A binder for this site on a DUF2262 domain-containing protein from Gemmata faced a mixed chemical problem. Tryptophans and methionines offered greasy surfaces to cover, but they lay among lysines, arginines and glutamates, whose charges are costly to bury without a partner.

The target sequence: MDDSLIRDGTLGPVLWDEEWRWWRFRVGAFGGRRVMGYIFPTDQAVPMSGVEFETIRGHVAWICENEPTMLKLVVDRMYSWWERTEWAEELRSSITNPELFREQLQLECVHFKGDVAEVGYGTGDLMNAHSFWIIFNQPGLLPEKVMWG

The starting binder, an 87-residue miniprotein: MRRFRSLRERKAEAIRLINDFSFDYRRGYGDPDENDEPPPISFREKMELLRAAVRSGNFRELRRLRERFDDPEISEIILELIEIFEE

Here is the predicted structure of the unmutated complex.
């Protein structure tokens, strides 16, 4: 592992992961779970620019302040779709409403590249380790779509 | 040029290709507005399998995974990965 370290006043330690060739740092804690952020280099840029750091700080600030809004979006978009899938069949008797569906979701990670942040919600048993993703093309602009993958 | 890229350099390029692909692909992947259902192997697991094959230099596994996943866009990336190592 490349042991390169960048210390940012807001993001804290930002560490190079030589195995995956990305930077990682702690975004925060959500529901008692530590959430890591992963920064994909945009070019051959091992050194990240100050503008990239400001953009990421903006994303992190919004995510930390607005996690319930993001979770609501995921539930509003995905519950009725999930209910129609074969994955729901064995859970139908135990996951009977959107609130129970919501309780299965956990913010798991955030990925960053350029101006983009992707916020990933783990689905547990709902979808056999698939995740739901909210994609921000700029800090503070909540998208209309939720993706899965 | 007398010298080609080292195995270490090729693996690093291959990992970068997988990372870029996984990020870009996910941005357009899995729109639930249609009658799509999740495949049995998650996208994340598929990328982990590709990375493992790259780390081990196992081209036979890359070809096997290409057939198993049966996905045109992933297939193209696997062919690029193989080309990096056959350079």
């Amino acid at each position: 592992m490349d042991d390169s370290l960048i210390r940012d006043g807001t993001l804290g330690p930002v560490l190079w992961d030589e195995e995956w060739r990305w930077w990682r740092f702690r975004v925060g804690a959500f529901g008692g779970r530590r959430v890591m952020g992963y920064i994909f280099p945009t070019d051959q840029a091992v050194p990240m620019s100050g503008v990239e750091f400001e953009t990421i700080r903006g994303h992190v600030a919004w995510i930390c302040e607005n996690e319930p809004t993001m979770l609501k979006l995921v539930v509003d978009r995905m519950y009725s779709w999930w209910e129609r899938t074969e994955w729901a069949e064995e859970l139908r008797s135990s996951i009977t409403n959107p609130e129970l569906f919501r309780e299965q979701l956990q913010l798991e990670c955030v990925h960053f590249k350029g101006d983009v942040a992707e916020v990933g919600y783990g689905t547990g048993d709902l979808m056999n380790a698939h995740s739901f993703w909210i994609i921000f093309n700029q800090p503070g602009l909540l998208p209309e779509k939720v993706m899965w993958g | 040029m007398r010298r080609f890229r080292s195995l270490r350099e090729r693996k690093a390029e291959a990992i970068r290709l997988i990372n870029d692909f996984s990020f870009d692909y996910r941005r357009g992947y899995g729109d639930p507005d249609e009658n799509d259902e999740p495949p049995p192997i998650s996208f994340r697991e598929k990328m982990e399998l590709l990375r493992a094959a790259v780390r081990s230099g196992n081209f036979r596994e890359l070809r096997r995974l290409r057939e198993r996943f049966d996905d045109p866009e992933i297939s193209e990336i696997i062919l690029e990965l193989i080309e990096i190592f056959e350079e």

All structures and binding effects described here came from calculation, and none was measured. The binder met the target with its first two helices and the long loop between them. Each variant carried mutations in the binder and was compared with the parent, the best design up to that point.

## Variant 1: positions 19 and 29

Asparagine 19 to serine, with tyrosine 29 to phenylalanine, gave a much poorer predicted binder. In the first helix, Asn19 had hydrogen-bonded to the backbone of target Trp20 and touched Trp22 and Phe40, while the loop's Tyr29 lay against target Trp148. Serine may have been too short for that bond, but no reliable complex emerged and neither mutation was isolated.

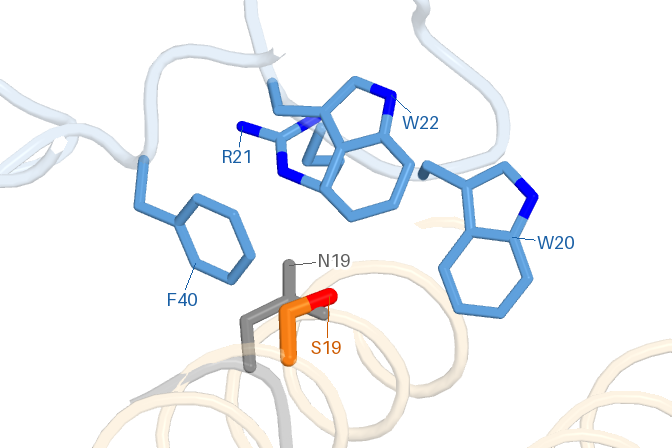
Asparagine 19 to serine near target Trp20, Trp22 and Phe40, with the old side chain gray, the new one orange and the target's residues blue. In every panel, a dashed line is a polar contact in that particular model; the text counts only contacts that most of the models share.

## Variant 2: positions 29 and 70

Tyrosine 29 to glutamine plus aspartate 70 to lysine was predicted to be harmless, though no improvement, so the parent stayed. Gln29 rested on target Met147 instead of Trp148, and position 70 had no lasting target contact either way. An aromatic ring at 29 seemed dispensable here.

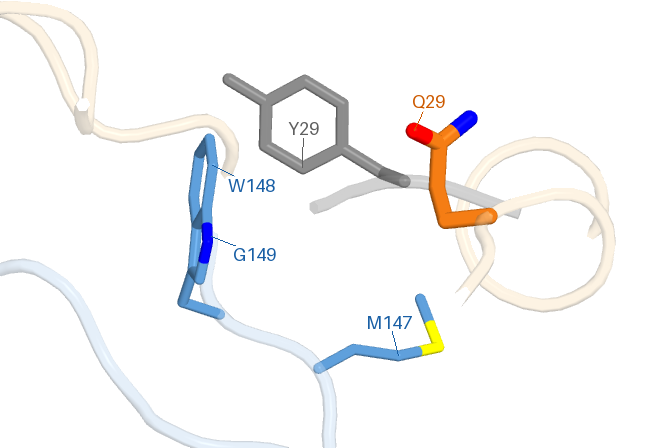
Tyrosine 29 to glutamine beside target Met147, Trp148 and Gly149.

## Variant 3: position 42

Serine 42 to aspartate was strongly disfavored by the calculation, which found no convincing pose. Ser42, late in the loop, had sat against target His130. That spot probably could not accommodate a larger, charged group.

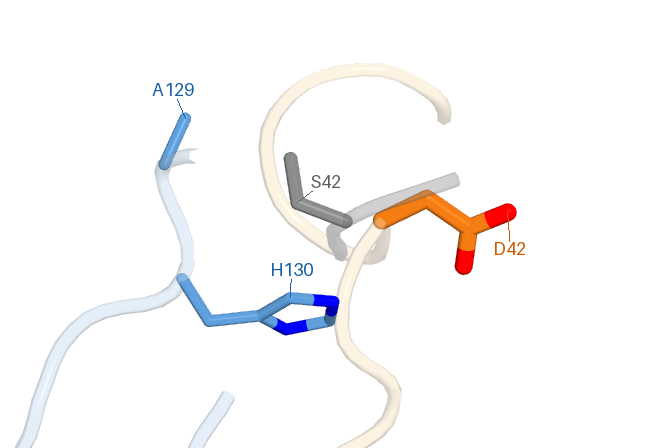
Serine 42 to aspartate, overlaid on the parent's pose, near target Ala129 and His130.

## Variant 4: positions 23 and 37

With phenylalanine 23 to valine and aspartate replacing glutamate 37, the design was predicted to bind more tightly, and it became the parent. Phe23 in the first helix had spread across target Phe40, His111, Phe112, Lys113, Val116 and Glu118; Val23 touched only Phe40 and Lys113. In the loop, Asp37 remained near the like charge of target Glu86.

Elsewhere, binder Arg27 gained contact with target Val116, binder Asn35 with target Trp148, and binder Asp33 formed a salt bridge to target Lys145. A smaller side chain may have let the binder settle better, although neither mutation could be credited alone.

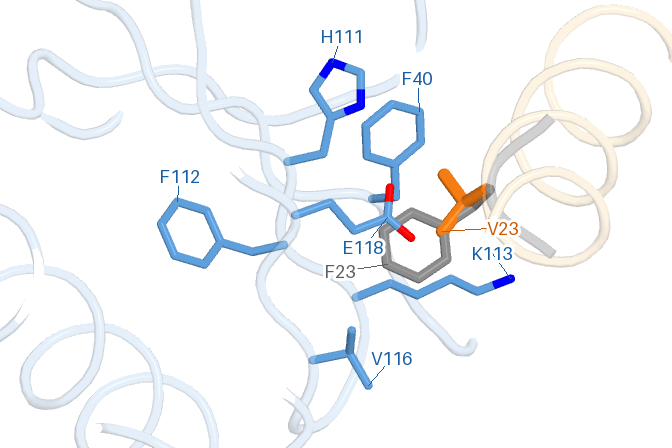
Phenylalanine 23 to valine among target Phe40, His111, Lys113, Val116 and Glu118.

## Variant 5: positions 26 and 42

The predicted effect of arginine 26 to leucine with serine 42 to glutamate was strongly negative, leaving no dependable pose. Arg26 in the first helix had paired with target Glu118 and lain on Trp133. Leucine could not form that salt bridge, and glutamate again brought an acid beside target His130, so either could have been responsible.

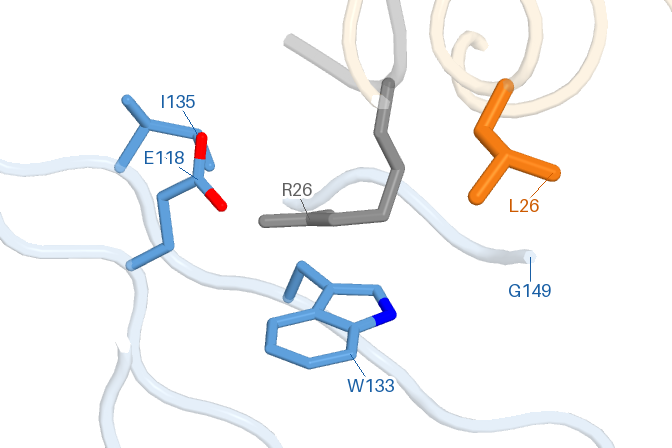
Arginine 26 to leucine near target Glu118, Trp133 and Ile135.

## Variant 6: positions 16 and 38

Arginine 16 to glutamate and proline 38 to arginine together made a far poorer predicted binder, with no credible placement. Arg16 in the first helix had touched target Gln44, while the loop's Pro38 nestled among target Trp81, Trp87, Met127 and Trp148. A long, charged arginine plausibly suited that greasy hollow badly, but the effects were not separated.

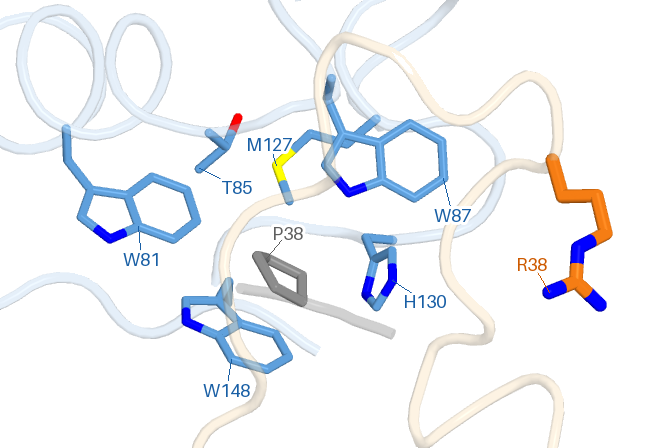
Proline 38 to arginine, overlaid on the parent's pose, among target Trp81, Trp87, Met127 and Trp148.

## Variant 7: positions 37 and 55

The calculation disfavored aspartate 37 to arginine combined with arginine 55 to phenylalanine. Arg37 removed the like-charge pairing with target Glu86 but found no steady partner. In the second helix, Phe55 still touched target Glu19 but lost the salt bridge to it and the contact with Trp20, perhaps outweighing any relief at 37.

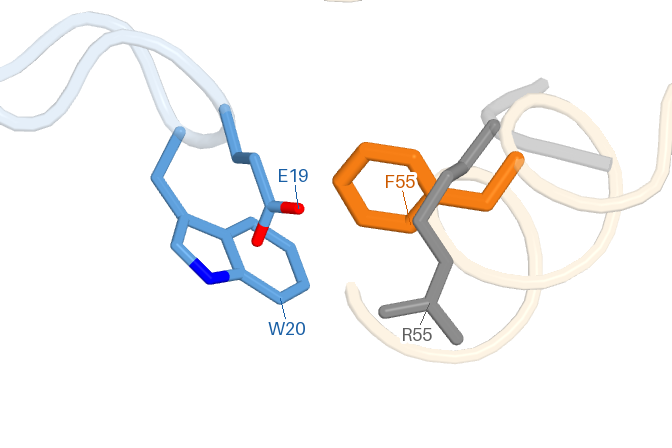
Arginine 55 to phenylalanine beside target Glu19 and Trp20.

## Variant 8: position 19

Asparagine 19 to glutamate was predicted to be very harmful. Glu19 touched target Arg21, giving up the hydrogen bond to Trp20 and the packing on Trp22 and Phe40. Asparagine's amide can donate a hydrogen bond to a backbone carbonyl and a carboxylate cannot, which may explain why neighboring contacts in this helix also slipped.

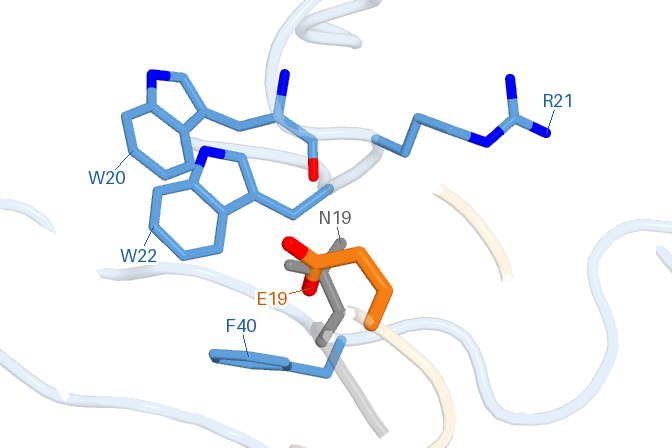
Asparagine 19 to glutamate near target Trp20, Arg21, Trp22 and Phe40.

## Variant 9: positions 28 and 40

After glycine 28 to asparagine and proline 40 to alanine, predicted binding was far weaker and the pose uncertain. Gly28, ending the first helix, had only grazed target Met147, and Pro40 had brushed target Trp87, Asn128 and His130. Such light contacts did not explain the loss; glycine and proline may instead have shaped the loop.

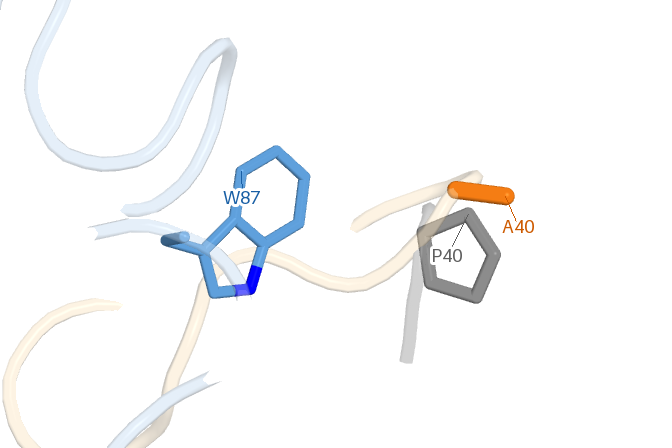
Proline 40 to alanine, overlaid on the parent's pose, near target Trp87.

## Variant 10: position 31

Aspartate 31 to phenylalanine produced a poorer predicted binder. The ring kept this loop position against target Lys145 and Met147 but could not pair with the lysine's charge. The first helix also lost salt bridges to target Lys113 and Glu118, and new packing by binder Tyr25 apparently did not compensate.

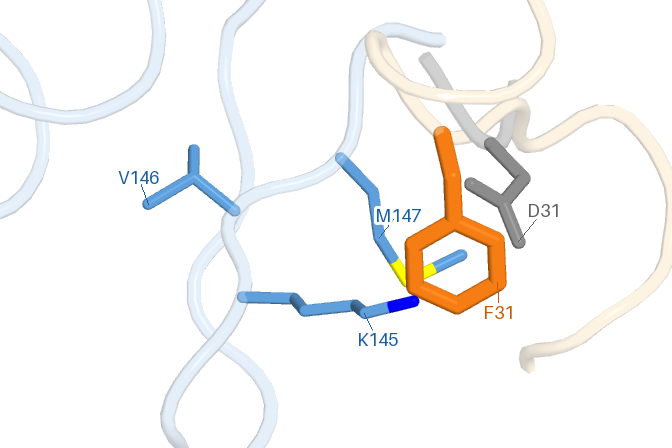
Aspartate 31 to phenylalanine beside target Lys145 and Met147.

## Variant 11: position 44

For arginine 44 to leucine, the predicted effect was large and negative, and no trustworthy complex remained. Arg44, early in the second helix, had formed a salt bridge with target Glu108. Leucine offered neither charge nor reach, suggesting that this pairing anchored the helix.

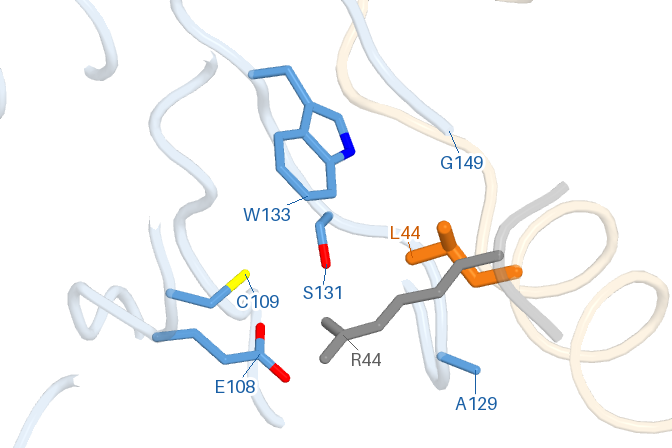
Arginine 44 to leucine, overlaid on the parent's pose, near target Glu108, Ala129 and Trp133.

## Variant 12: positions 27 and 42

Arginine 27 to glutamate, alongside serine 42 to alanine, was heavily disfavored by the calculation and yielded no settled pose. Arg27 had lain on target Val116 and Ile135 and paired with Glu118, which a glutamate would likely repel. Alanine removed the hydroxyl beside target Ala129 and His130, at a cost that could not be judged separately.

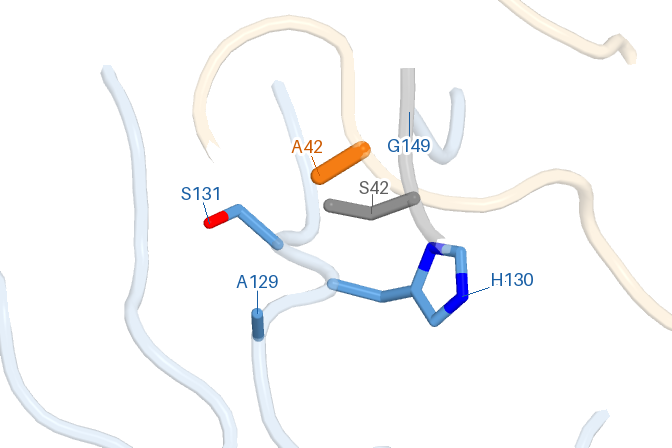
Serine 42 to alanine near target Ala129, His130 and Ser131.

## Variant 13: positions 29 and 31

The variant carrying tyrosine 29 to lysine and aspartate 31 to leucine was predicted to bind much more weakly, without a reliable pose. Tyr29 had covered target Trp148 and Gly149, and Asp31 had paired with target Lys145. Removing an acid while adding a base probably made the loop a worse match for that lysine.

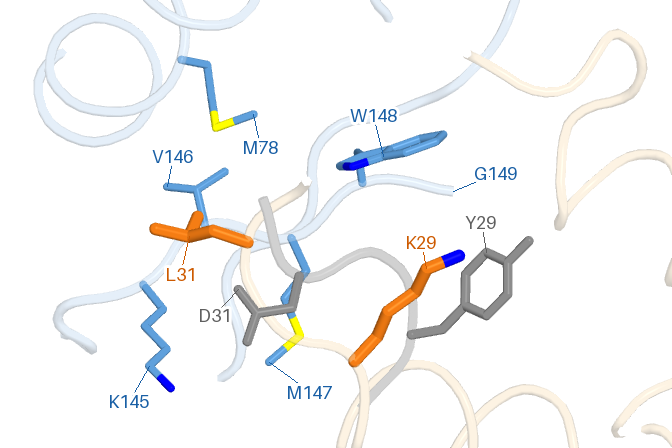
Tyrosine 29 to lysine and aspartate 31 to leucine near target Lys145, Met147, Trp148 and Gly149.

## Variant 14: position 51

Arginine 51 to leucine was predicted to be harmful. From the second helix, Arg51 had reached target Trp20 and Trp22, whereas leucine reached only Trp20, and the first helix lost contacts with target Lys113. Arginine's length and flat, charged tip may suit these rings better than a short hydrocarbon.

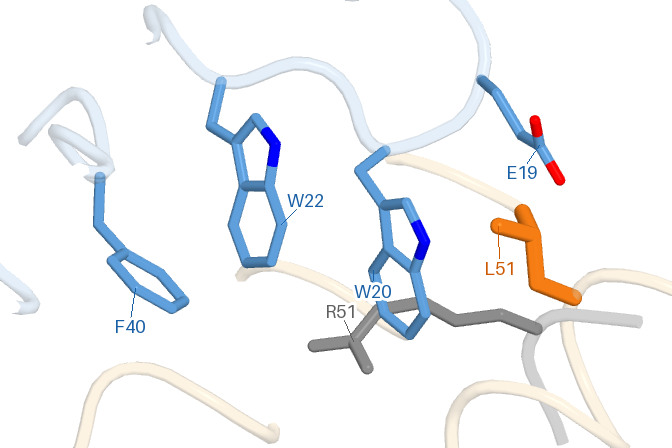
Arginine 51 to leucine beside target Trp20 and Trp22.

## Variant 15: positions 23 and 42

Valine 23 to phenylalanine with serine 42 to phenylalanine had a strongly negative predicted effect, and the binder found no clear placement. Val23 had touched target Phe40 and Lys113. Since the starting design had accommodated Phe23, crowding by Phe42 against target Ala129 and His130 was the likelier cause.

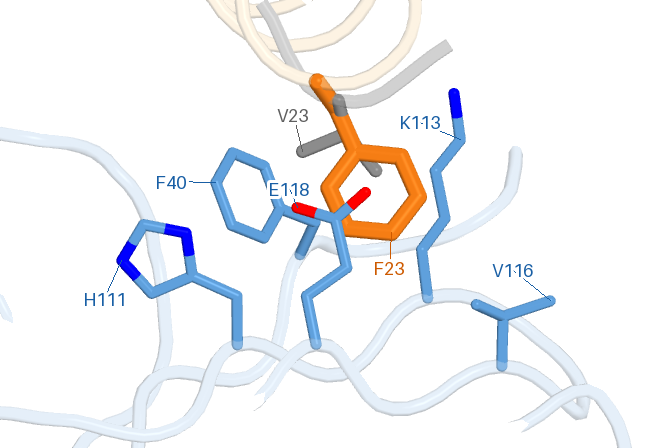
Valine 23 to phenylalanine among target Phe40, His111, Lys113 and Glu118.

## Variant 16: position 30

Glycine 30 to arginine left a much poorer predicted binder. Gly30 had hydrogen-bonded through its backbone to target Trp148. Arg30 retained the backbone-to-backbone bond and leaned on the ring, but the other hydrogen bond disappeared, as did salt bridges to target Lys113 and Glu118. Making room for a side chain may have displaced the binder.

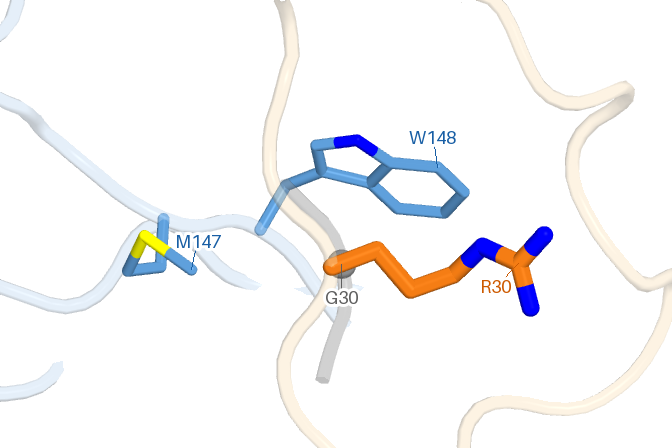
Glycine 30 to arginine beside target Met147 and Trp148.

## Variant 17: position 29

The calculation sharply disfavored tyrosine 29 to glycine. Gly29 scarcely met target Trp148 and Gly149, and the first helix lost packing on target Arg21. Because glutamine had been tolerated earlier, the loss may have reflected missing bulk or a floppier loop more than missing aromaticity.

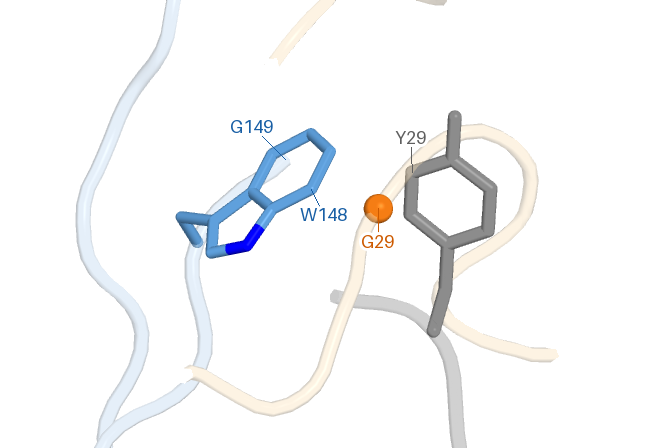
Tyrosine 29 to glycine near target Trp148 and Gly149.

## Variant 18: positions 15 and 33

Isoleucine 15 to methionine plus aspartate 33 to glutamate was predicted to weaken binding. In the first helix, Met15 kept contact with target Arg21 but lost Trp20, while the loop's Glu33 preserved the salt bridge to target Lys145. Bridges to target Lys113 and Glu118 vanished, so even these conservative mutations seemed to shift the fit.

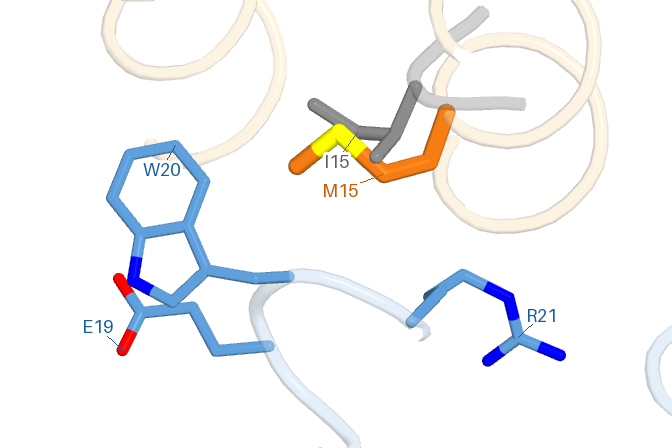
Isoleucine 15 to methionine beside target Trp20 and Arg21.

## Variant 19: position 16

Arginine 16 to aspartate was predicted to be helpful and was carried forward. Asp16 kept the contact with target Gln44 and added packing and a salt bridge with target Arg21, probably turning an unfavorable charge into a complementary one. This suggested that Arg38 had been the main trouble in variant 6, although glutamate at 16 was never tried alone.

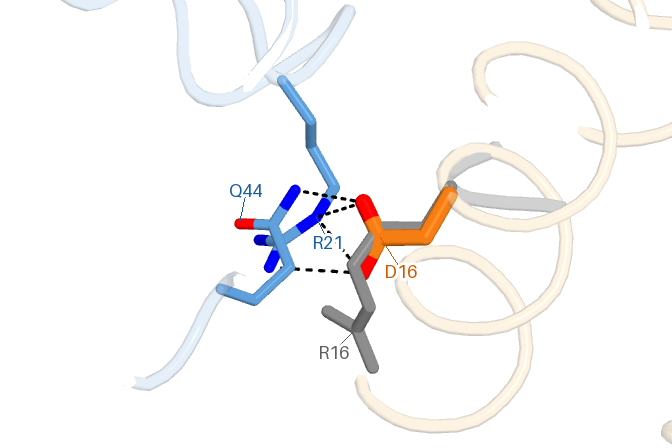
Arginine 16 to aspartate beside target Arg21 and Gln44.

## What the predictions favored

The best design overall was variant 19, which carried Asp16, Val23 and Asp37. It had a confidently modelled interface and was a far better predicted binder than the start.

Its sequence: MRRFRSLRERKAEAIDLINDFSVDYRRGYGDPDENDDPPPISFREKMELLRAAVRSGNFRELRRLRERFDDPEISEIILELIEIFEE

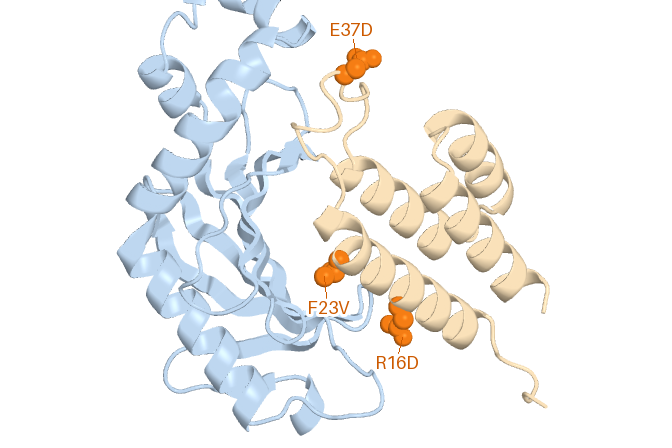
The final complex, with the target pale blue, the binder pale orange and the side chains that differ from the start as orange spheres.

In the first helix, the predictions favored an acid at 16 facing target Arg21 and an amide at 19 bonding to the backbone of target Trp20. With less certainty, they favored a compact hydrophobic residue at 23 and arginines at 26 and 27 near target Glu118. Binder Asp20 and Asp24 paired with target Lys113, and one or both links were often missing from poorer variants.

In the loop, the calculation preferred a substantial side chain at 29, glycine at 30 against target Trp148, an acid at 31 for target Lys145, and a small serine at 42, which in the final model hydrogen-bonded to the backbone of target Ala129. Binder Pro32 and Pro38 supplied nonpolar packing against the target's tryptophans. In the second helix, arginines were favored at 44 for target Glu108, at 51 for target Trp20 and Trp22, and probably at 55 for target Glu19.

The changes to avoid, by these predictions, were trading paired charges for hydrophobic groups, placing an acid at 19 or 42, and adding bulk at 30 or stripping it from 29.